Interviewer: The starting design is a 72-residue minibinder against a MalT-like TPR region domain-containing protein from Actinomycetes.

The target sequence: MMEEAIREFEGLAEQDDWSVAQQKLALAHRGSGNLDAALRLIDVARSTGITDAPMQRVRLDTAYGHILLSDRATLDDGLRVLDDAAKRAAQYGLTHQLRSITDIRRTADGPASPPPR

The starting design: SSIPEQIQSIVDAVLSSDPKASDGGYIMLADFLNKHPETLELTIDFFIDYAKKHPKKRRSALKDVRVLKDLR

The two are predicted to dock like this:
Amino acid sequence: MMEEAIREFEGLAEQDDWSVAQQKLALAHRGSGNLDAALRLIDVARSTGITDAPMQRVRLDTAYGHILLSDRATLDDGLRVLDDAAKRAAQYGLTHQLRSITDIRRTADGPASPPPR
Amino acid sequence: SSIPEQIQSIVDAVLSSDPKASDGGYIMLADFLNKHPETLELTIDFFIDYAKKHPKKRRSALKDVRVLKDLR
């Protein structure tokens, strides 16, 4: 019964959509410092082929850029990913996503973290 | 608290109807799995058990199972 229900659910969950659970766990791993786990979840979502879902692509790229901001070695890449996601959000009129990207960028560039020296 | 008790507490939070408790639950889940990577299968089992016991939360619990399987 439960094994059959799990199999049935997995068939339904093979839809293209980036799930809220997936996004939240990826970002929680970023917050705990496990960037490998965070990126693994992003890579799974990227490999499943999100199509015809502009908001989901912007959400995915936003999470990816956010994770990249957590490492100095990938900071510039993260900013580029976020800038591209913002352009796409604006192009599609996704104002909530655009605000989210702006907030993430502000915390990365904010005056509360001035450059050393 | 024992490992099973910690996992149960995390599952209860993640699947709470309170969005703030649920968000905190995901933070606890990630931190727990970082500290105890060997417990991934046990944690998945606890989410499956929750789905068995709580039909109204079954879809949400099984979404978490799918996501955790991506960490294997």
């Amino acid at each position: 019964m439960m094994e059959e229900a799990i199999r049935e659910f997995e068939g339904l969950a093979e839809q293209d959509d980036w799930s809220v659970a997936q996004q939240k766990l990826a970002l929680a791993h970023r917050g705990s410092g496990n960037l490998d786990a965070a990126l693994r979840l992003i890579d799974v979502a990227r490999s499943t082929g999100i199509t015809d879902a502009p908001m989901q692509r912007v959400r995915l790229d936003t999470a990816y850029g956010h994770i990249l901001l957590s490492d100095r070695a990938t900071l510039d890449d993260g900013l580029r990913v976020l800038d591209d996601a913002a352009k796409r959000a604006a192009q599609y009129g996704l104002t909530h996503q655009l605000r989210s990207i702006t907030d993430i960028r502000r915390t990365a560039d904010g005056p509360a973290s001035p450059p050393p020296r | 608290s024992s490992i099973p008790e910690q996992i149960q507490s995390i599952v209860d939070a993640v699947l709470s109807s309170d969005p703030k408790a649920s968000d905190g639950g995901y933070i606890m889940l990630a931190d727990f799995l970082n500290k105890h990577p060997e417990t991934l299968e046990l944690t998945i089992d606890f989410f499956i058990d929750y789905a068995k016991k709580h039909p109204k939360k079954r879809r949400s619990a099984l979404k978490d199972v799918r996501v955790l399987k991506d960490l294997r």

How does it sit?

Designer: Mainly on the target's helices. From binder helix 4, Leu62 and Lys63 rest against target Phe9, Val67 against Ala21, Gln22 and Leu25, and Leu71 against Ala37 and Leu41. Binder helix 2 covers target Lys24, Leu25, Ala28 and His29, while helix 3 reaches Met2 and Ile6. Every structure and effect on binding here comes from computation, not experiment.

Interviewer: What does threonine in place of Asp70 do in binder helix 4?

Designer: It brings a large predicted gain. Aspartate lies against target Val44; threonine keeps that contact, adds Leu41 and hydrogen-bonds to Gln22. Binder Lys63 also gains contact with target Trp18, and binder Arg66 a salt bridge to target Glu14. Threonine's methyl and hydroxyl probably suit this partly greasy, partly polar spot. This mutant becomes the template, the design on which further substitutions are made.

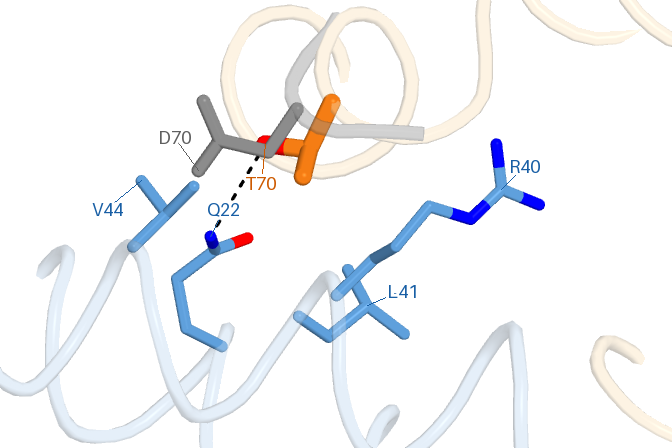
Threonine (orange) in place of Asp70 (gray), with target Gln22, Arg40, Leu41 and Val44 in blue. Throughout, dashed lines are the polar contacts of just the one model drawn; the description keeps to bonds found in a majority of the models.

Interviewer: And tyrosine in place of Leu68, on the same helix?

Designer: That mutant is predicted to bind far more weakly. Leucine only grazes target Leu25, whereas tyrosine presses against it. The added contact doesn't explain the loss, though the larger ring may fit poorly among the binder's own side chains. Leu68 stays.

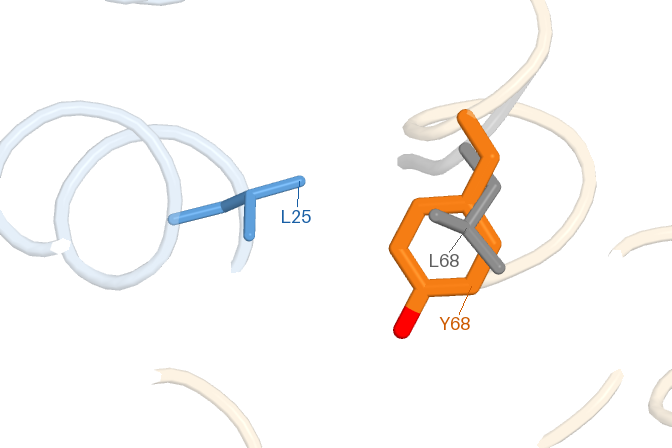
Tyrosine in place of Leu68, beside target Leu25.

Interviewer: What about isoleucine in place of the template's Thr70?

Designer: It is a poorer predicted binder. Isoleucine touches target Trp18, Gln22, Leu41 and Val44, but cannot hydrogen-bond to Gln22, and binder Arg66 loses its salt bridge. Isoleucine branches as threonine does, so I infer that extra nonpolar contact doesn't fully replace the hydroxyl.

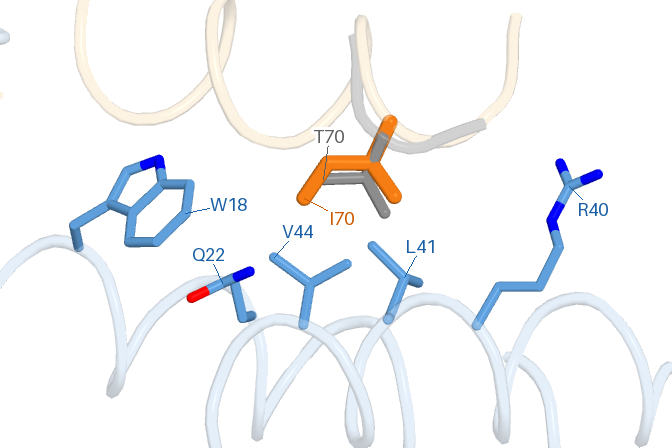
Isoleucine in place of Thr70, among target Trp18, Gln22, Leu41 and Val44.

Interviewer: And tryptophan in place of Thr70?

Designer: A large predicted loss. The mutant has no reliable modelled placement, so its contacts can't be described. The bulky rings probably cannot fit where threonine sits, between target Gln22, Leu41 and Val44.

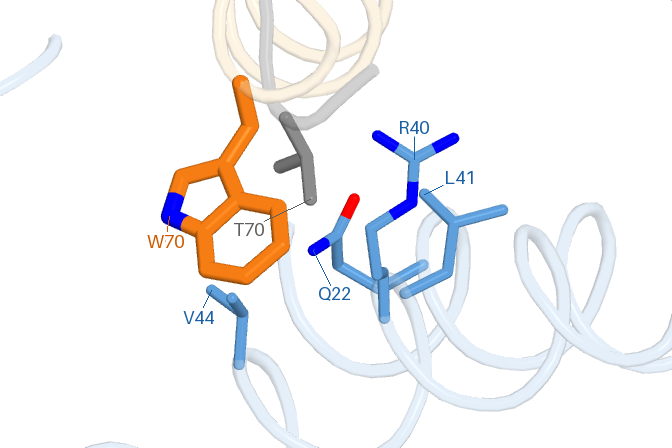
Tryptophan in place of Thr70, overlaid on the template's pose near target Gln22, Leu41 and Val44.

Interviewer: How does aspartate in place of Val67 fare, in binder helix 4?

Designer: It is expected to be a much weaker binder. Valine nestles against target Ala21, Gln22 and Leu25, and with aspartate the binding arrangement becomes uncertain. Burying a carboxylate on that largely nonpolar patch would strip away its water without supplying an opposite charge, which is the likely cost.

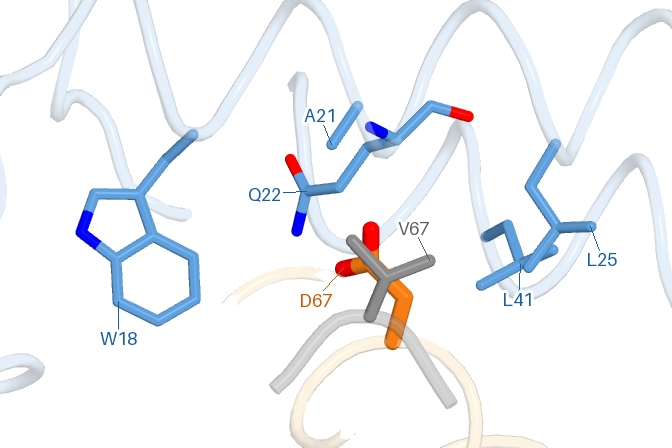
Aspartate in place of Val67, with target Ala21, Gln22 and Leu25.

Interviewer: Next door on the binder, what about isoleucine in place of Arg66?

Designer: The mutant is predicted to bind far worse. Arginine pairs with Glu14 in a target loop and lies against target Trp18. Isoleucine keeps Trp18 and adds target Phe9 and Glu10, but loses the salt bridge. Binder Thr70 also loses its hydrogen bond to target Gln22 and its contact with Leu41, suggesting that the branched side chain shifts how the helix sits.

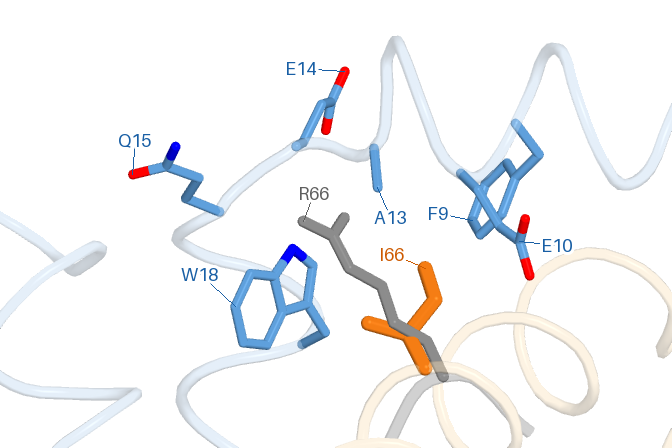
Isoleucine in place of Arg66, with target Phe9, Glu10, Glu14 and Trp18.

Interviewer: What happens with alanine in place of binder Thr70?

Designer: It is a much poorer predicted binder. Alanine retains only target Val44, giving up Gln22 and Leu41. Elsewhere, binder Arg59 pairs with target Asp17 and binder Leu62 meets target Ala5, while binder Arg66 loses its salt bridge. A lone methyl seems too little to fill this site.

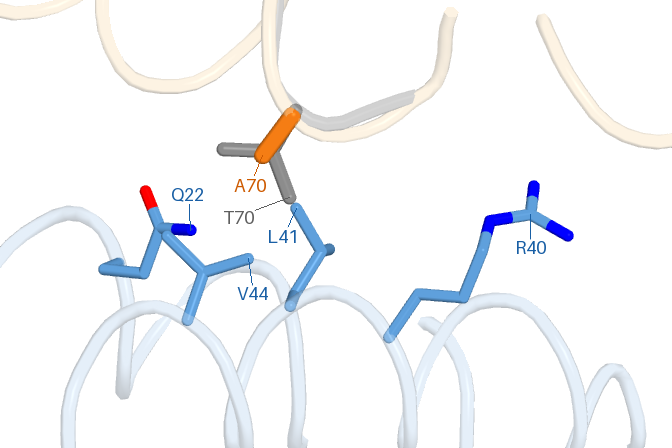
Alanine in place of Thr70, with target Gln22, Leu41 and Val44.

Interviewer: And threonine in place of Leu71, near the binder's C-terminus?

Designer: The predicted loss is large. Leucine spans target Ala37 and Leu41; threonine reaches only Leu41. Binder Thr70 loses its hydrogen bond, Arg66 its salt bridge and Lys63 its contact with target Trp18, although binder Ile48 and Arg59 pick up target Met2 and Glu14, respectively. Leucine's longer nonpolar side chain probably anchors this end of the helix.

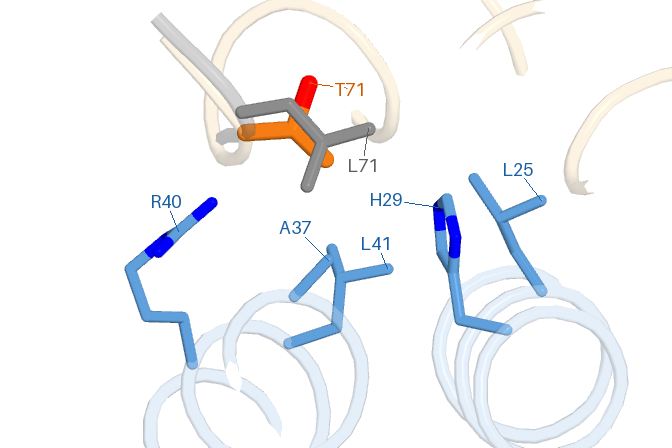
Threonine in place of Leu71, with target Leu25, Ala37 and Leu41.

Interviewer: What does valine in place of Arg59 do, earlier in that helix?

Designer: Predicted binding is about the same. Arginine only brushes target Glu14, and valine makes no lasting contact. Binder Asn34 gains a hydrogen bond to target His29 and binder Ile48 meets target Met2, while the binder's Arg66 salt bridge disappears. Position 59 appears to contribute little, and the template keeps arginine.

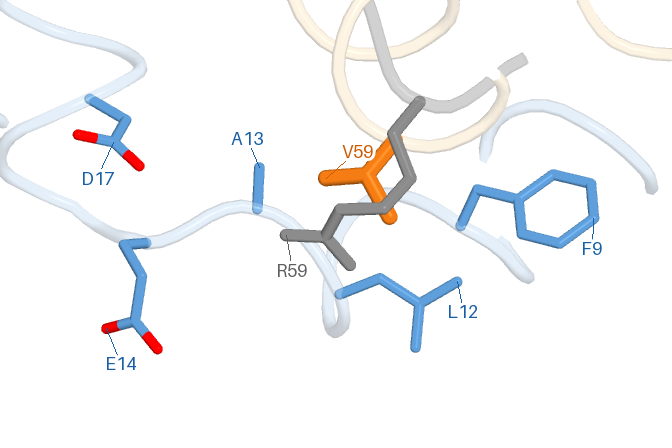
Valine in place of Arg59, with target Phe9, Glu14 and Asp17.

Interviewer: How about glycine in place of binder Arg66?

Designer: That mutant is predicted to bind more weakly. Glycine loses the salt bridge and scarcely reaches target Glu10 and Trp18. Binder Ile48, Leu62 and Val65 gain contacts with target Met2, Ala5 and Ile6, respectively. Binder Thr70 keeps its hydrogen bond, which may be why glycine costs less than isoleucine here.

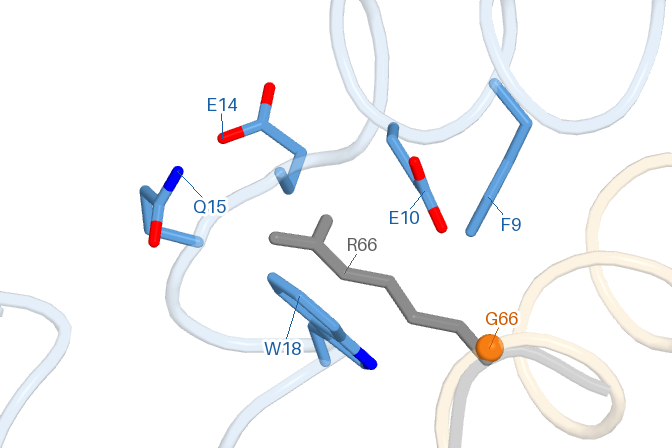
Glycine in place of Arg66, with target Glu10, Glu14 and Trp18.

Interviewer: Over in binder helix 2, what about glutamine in place of Ala30?

Designer: It is predicted to bind much worse. Alanine tucks against target Ala28 and His29, while the mutant has no dependable docked position. The helices probably approach too closely here to admit a long side chain.

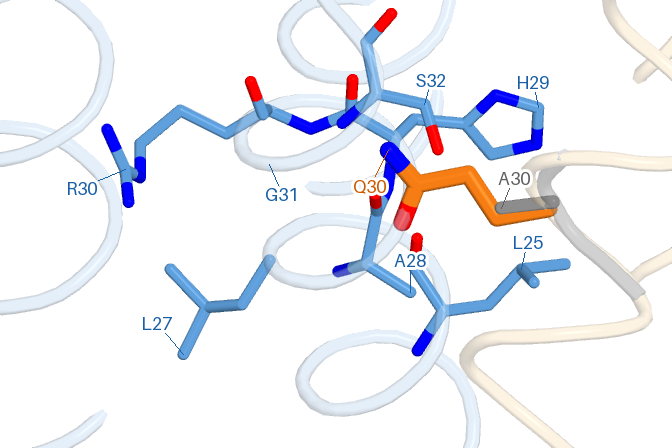
Glutamine in place of Ala30, overlaid on the template's pose near target Ala28, His29 and Ser32.

Interviewer: And isoleucine in place of Ala30?

Designer: Also a large predicted loss. Alanine's fit against target Ala28 and His29 again gives way to an uncertain arrangement. Since polar and nonpolar substitutions fare alike, size is the likelier problem, and alanine stays.

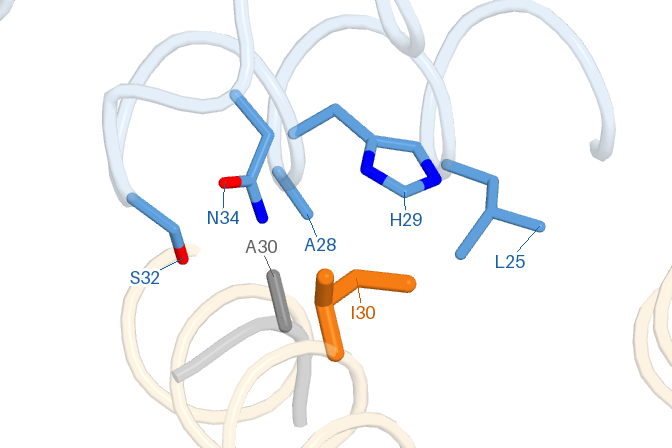
Isoleucine in place of Ala30, with target Leu25, Ala28 and His29.

Interviewer: What follows from proline in place of Leu33, on that same binder helix?

Designer: The mutant is expected to be a far weaker binder. Leucine only skims target His29, yet with proline the complex can't be modelled with confidence. Proline lacks the backbone hydrogen that a helix uses for bonding, so a distorted helix 2 is more plausible as the cause than the lost contact.

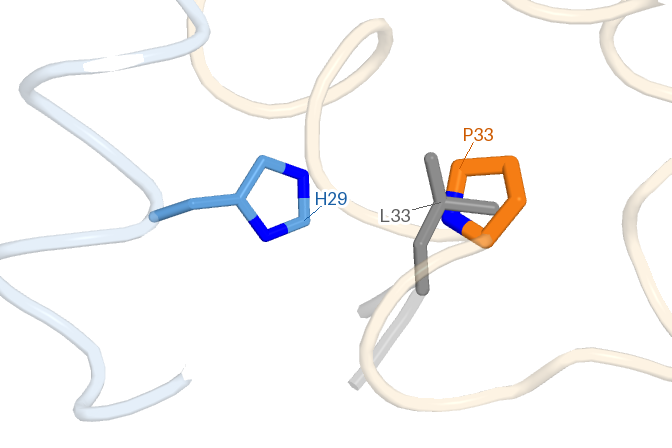
Proline in place of Leu33, overlaid on the template's pose beside target His29.

Interviewer: What about glutamate in place of binder Thr70?

Designer: It is a far poorer predicted binder. Glutamate loses target Gln22 and Leu41 and touches only Val44, like the starting aspartate. Both acids trail threonine badly, suggesting that a negative charge is unwelcome beside these nonpolar residues.

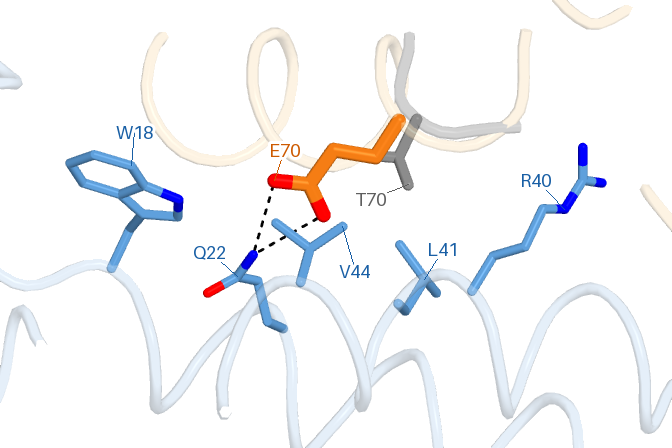
Glutamate in place of Thr70, with target Gln22, Arg40, Leu41 and Val44.

Interviewer: And methionine in place of Asp64, in binder helix 4?

Designer: This mutant is predicted to bind more tightly. Either residue makes only glancing contact with target Ala21, and salt bridges from binder Asp23 to target Lys24 and binder Arg66 to target Glu14 are lost. The contacts therefore don't explain the gain; removing a charge near the interface, or methionine's preference for helices, might. The template now carries Met64 alongside Thr70.

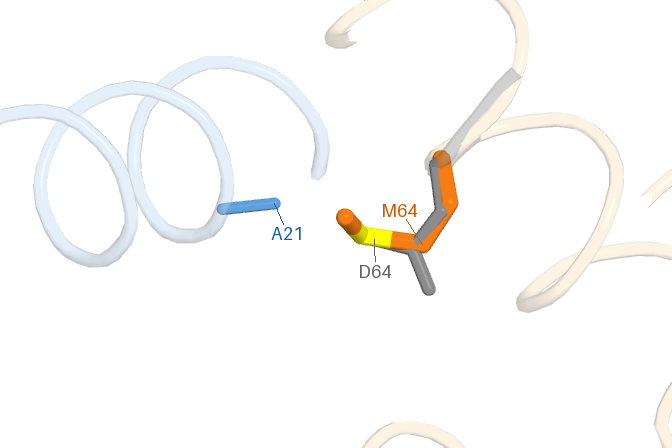
Methionine in place of Asp64, beside target Ala21.

Interviewer: On that template, what does asparagine in place of Lys69 do?

Designer: Predicted binding is essentially unchanged. This helix 4 lysine pairs with target Glu10 in the starting design, but in the template it merely grazes target Ile6. Asparagine has no steady partner. Binder Asp23 regains its salt bridge, and binder Arg72 makes a backbone hydrogen bond with target Arg40, without evident benefit. Lysine stays.

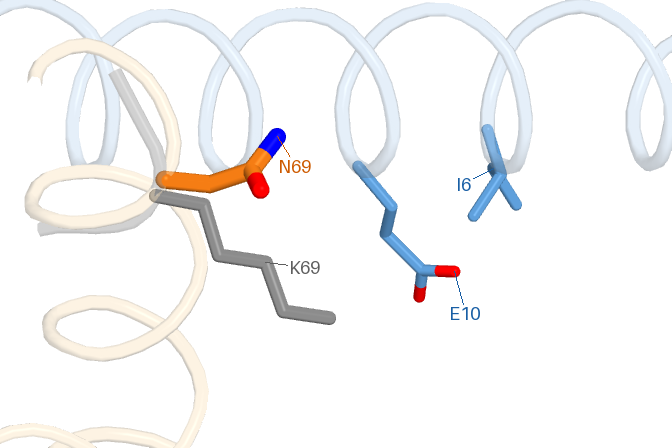
Asparagine in place of Lys69, with target Ile6 and Glu10.

Interviewer: And serine in place of Ala51, in binder helix 3?

Designer: It is predicted to bind about as well as the template. Alanine hardly reaches target Met2, and serine makes no persistent contact, so this spot seems peripheral. The substitution isn't carried forward.

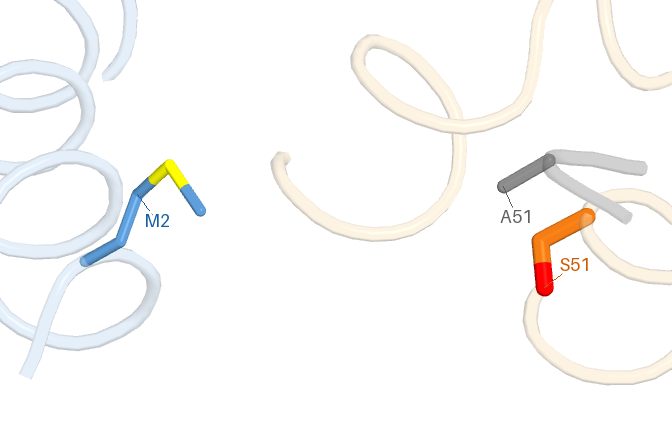
Serine in place of Ala51, beside target Met2.

Interviewer: Which design ranks highest overall?

Designer: The one with threonine in place of Asp70 and methionine in place of Asp64. It is a far better predicted binder than the start, with a confidently modelled interface.

Its sequence: SSIPEQIQSIVDAVLSSDPKASDGGYIMLADFLNKHPETLELTIDFFIDYAKKHPKKRRSALKMVRVLKTLR

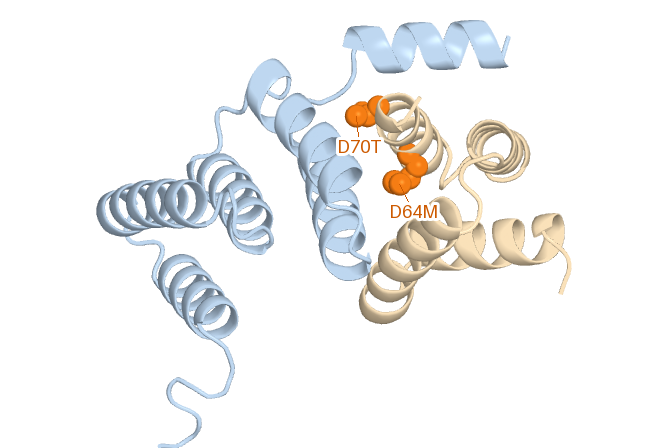
The whole final complex, with the target pale blue, the binder pale orange, and binder Met64 and Thr70 as orange spheres.

Interviewer: So what does this target want from a binder?

Designer: The predictions favor a helix 4 with nonpolar anchors: Val67 against target Ala21, Gln22 and Leu25, and Leu71 against target Ala37 and Leu41. At binder position 70 they favor threonine, which hydrogen-bonds to target Gln22 while touching Leu41 and Val44. Arginine is preferred at binder position 66, perhaps for its reach along target Trp18, since its salt bridge comes and goes. Methionine ranks above aspartate at binder position 64, for unclear reasons. On helix 2, Tyr26 and Leu29 cover target Leu25, and a small residue is favored at position 30.

They argue against acids at binder positions 67 and 70, much more or less bulk at 70, larger residues at 30, tyrosine at 68, a short polar residue at 71 and proline at 33. Binder positions 51, 59 and 69 look more tolerant, though each on the evidence of a single substitution.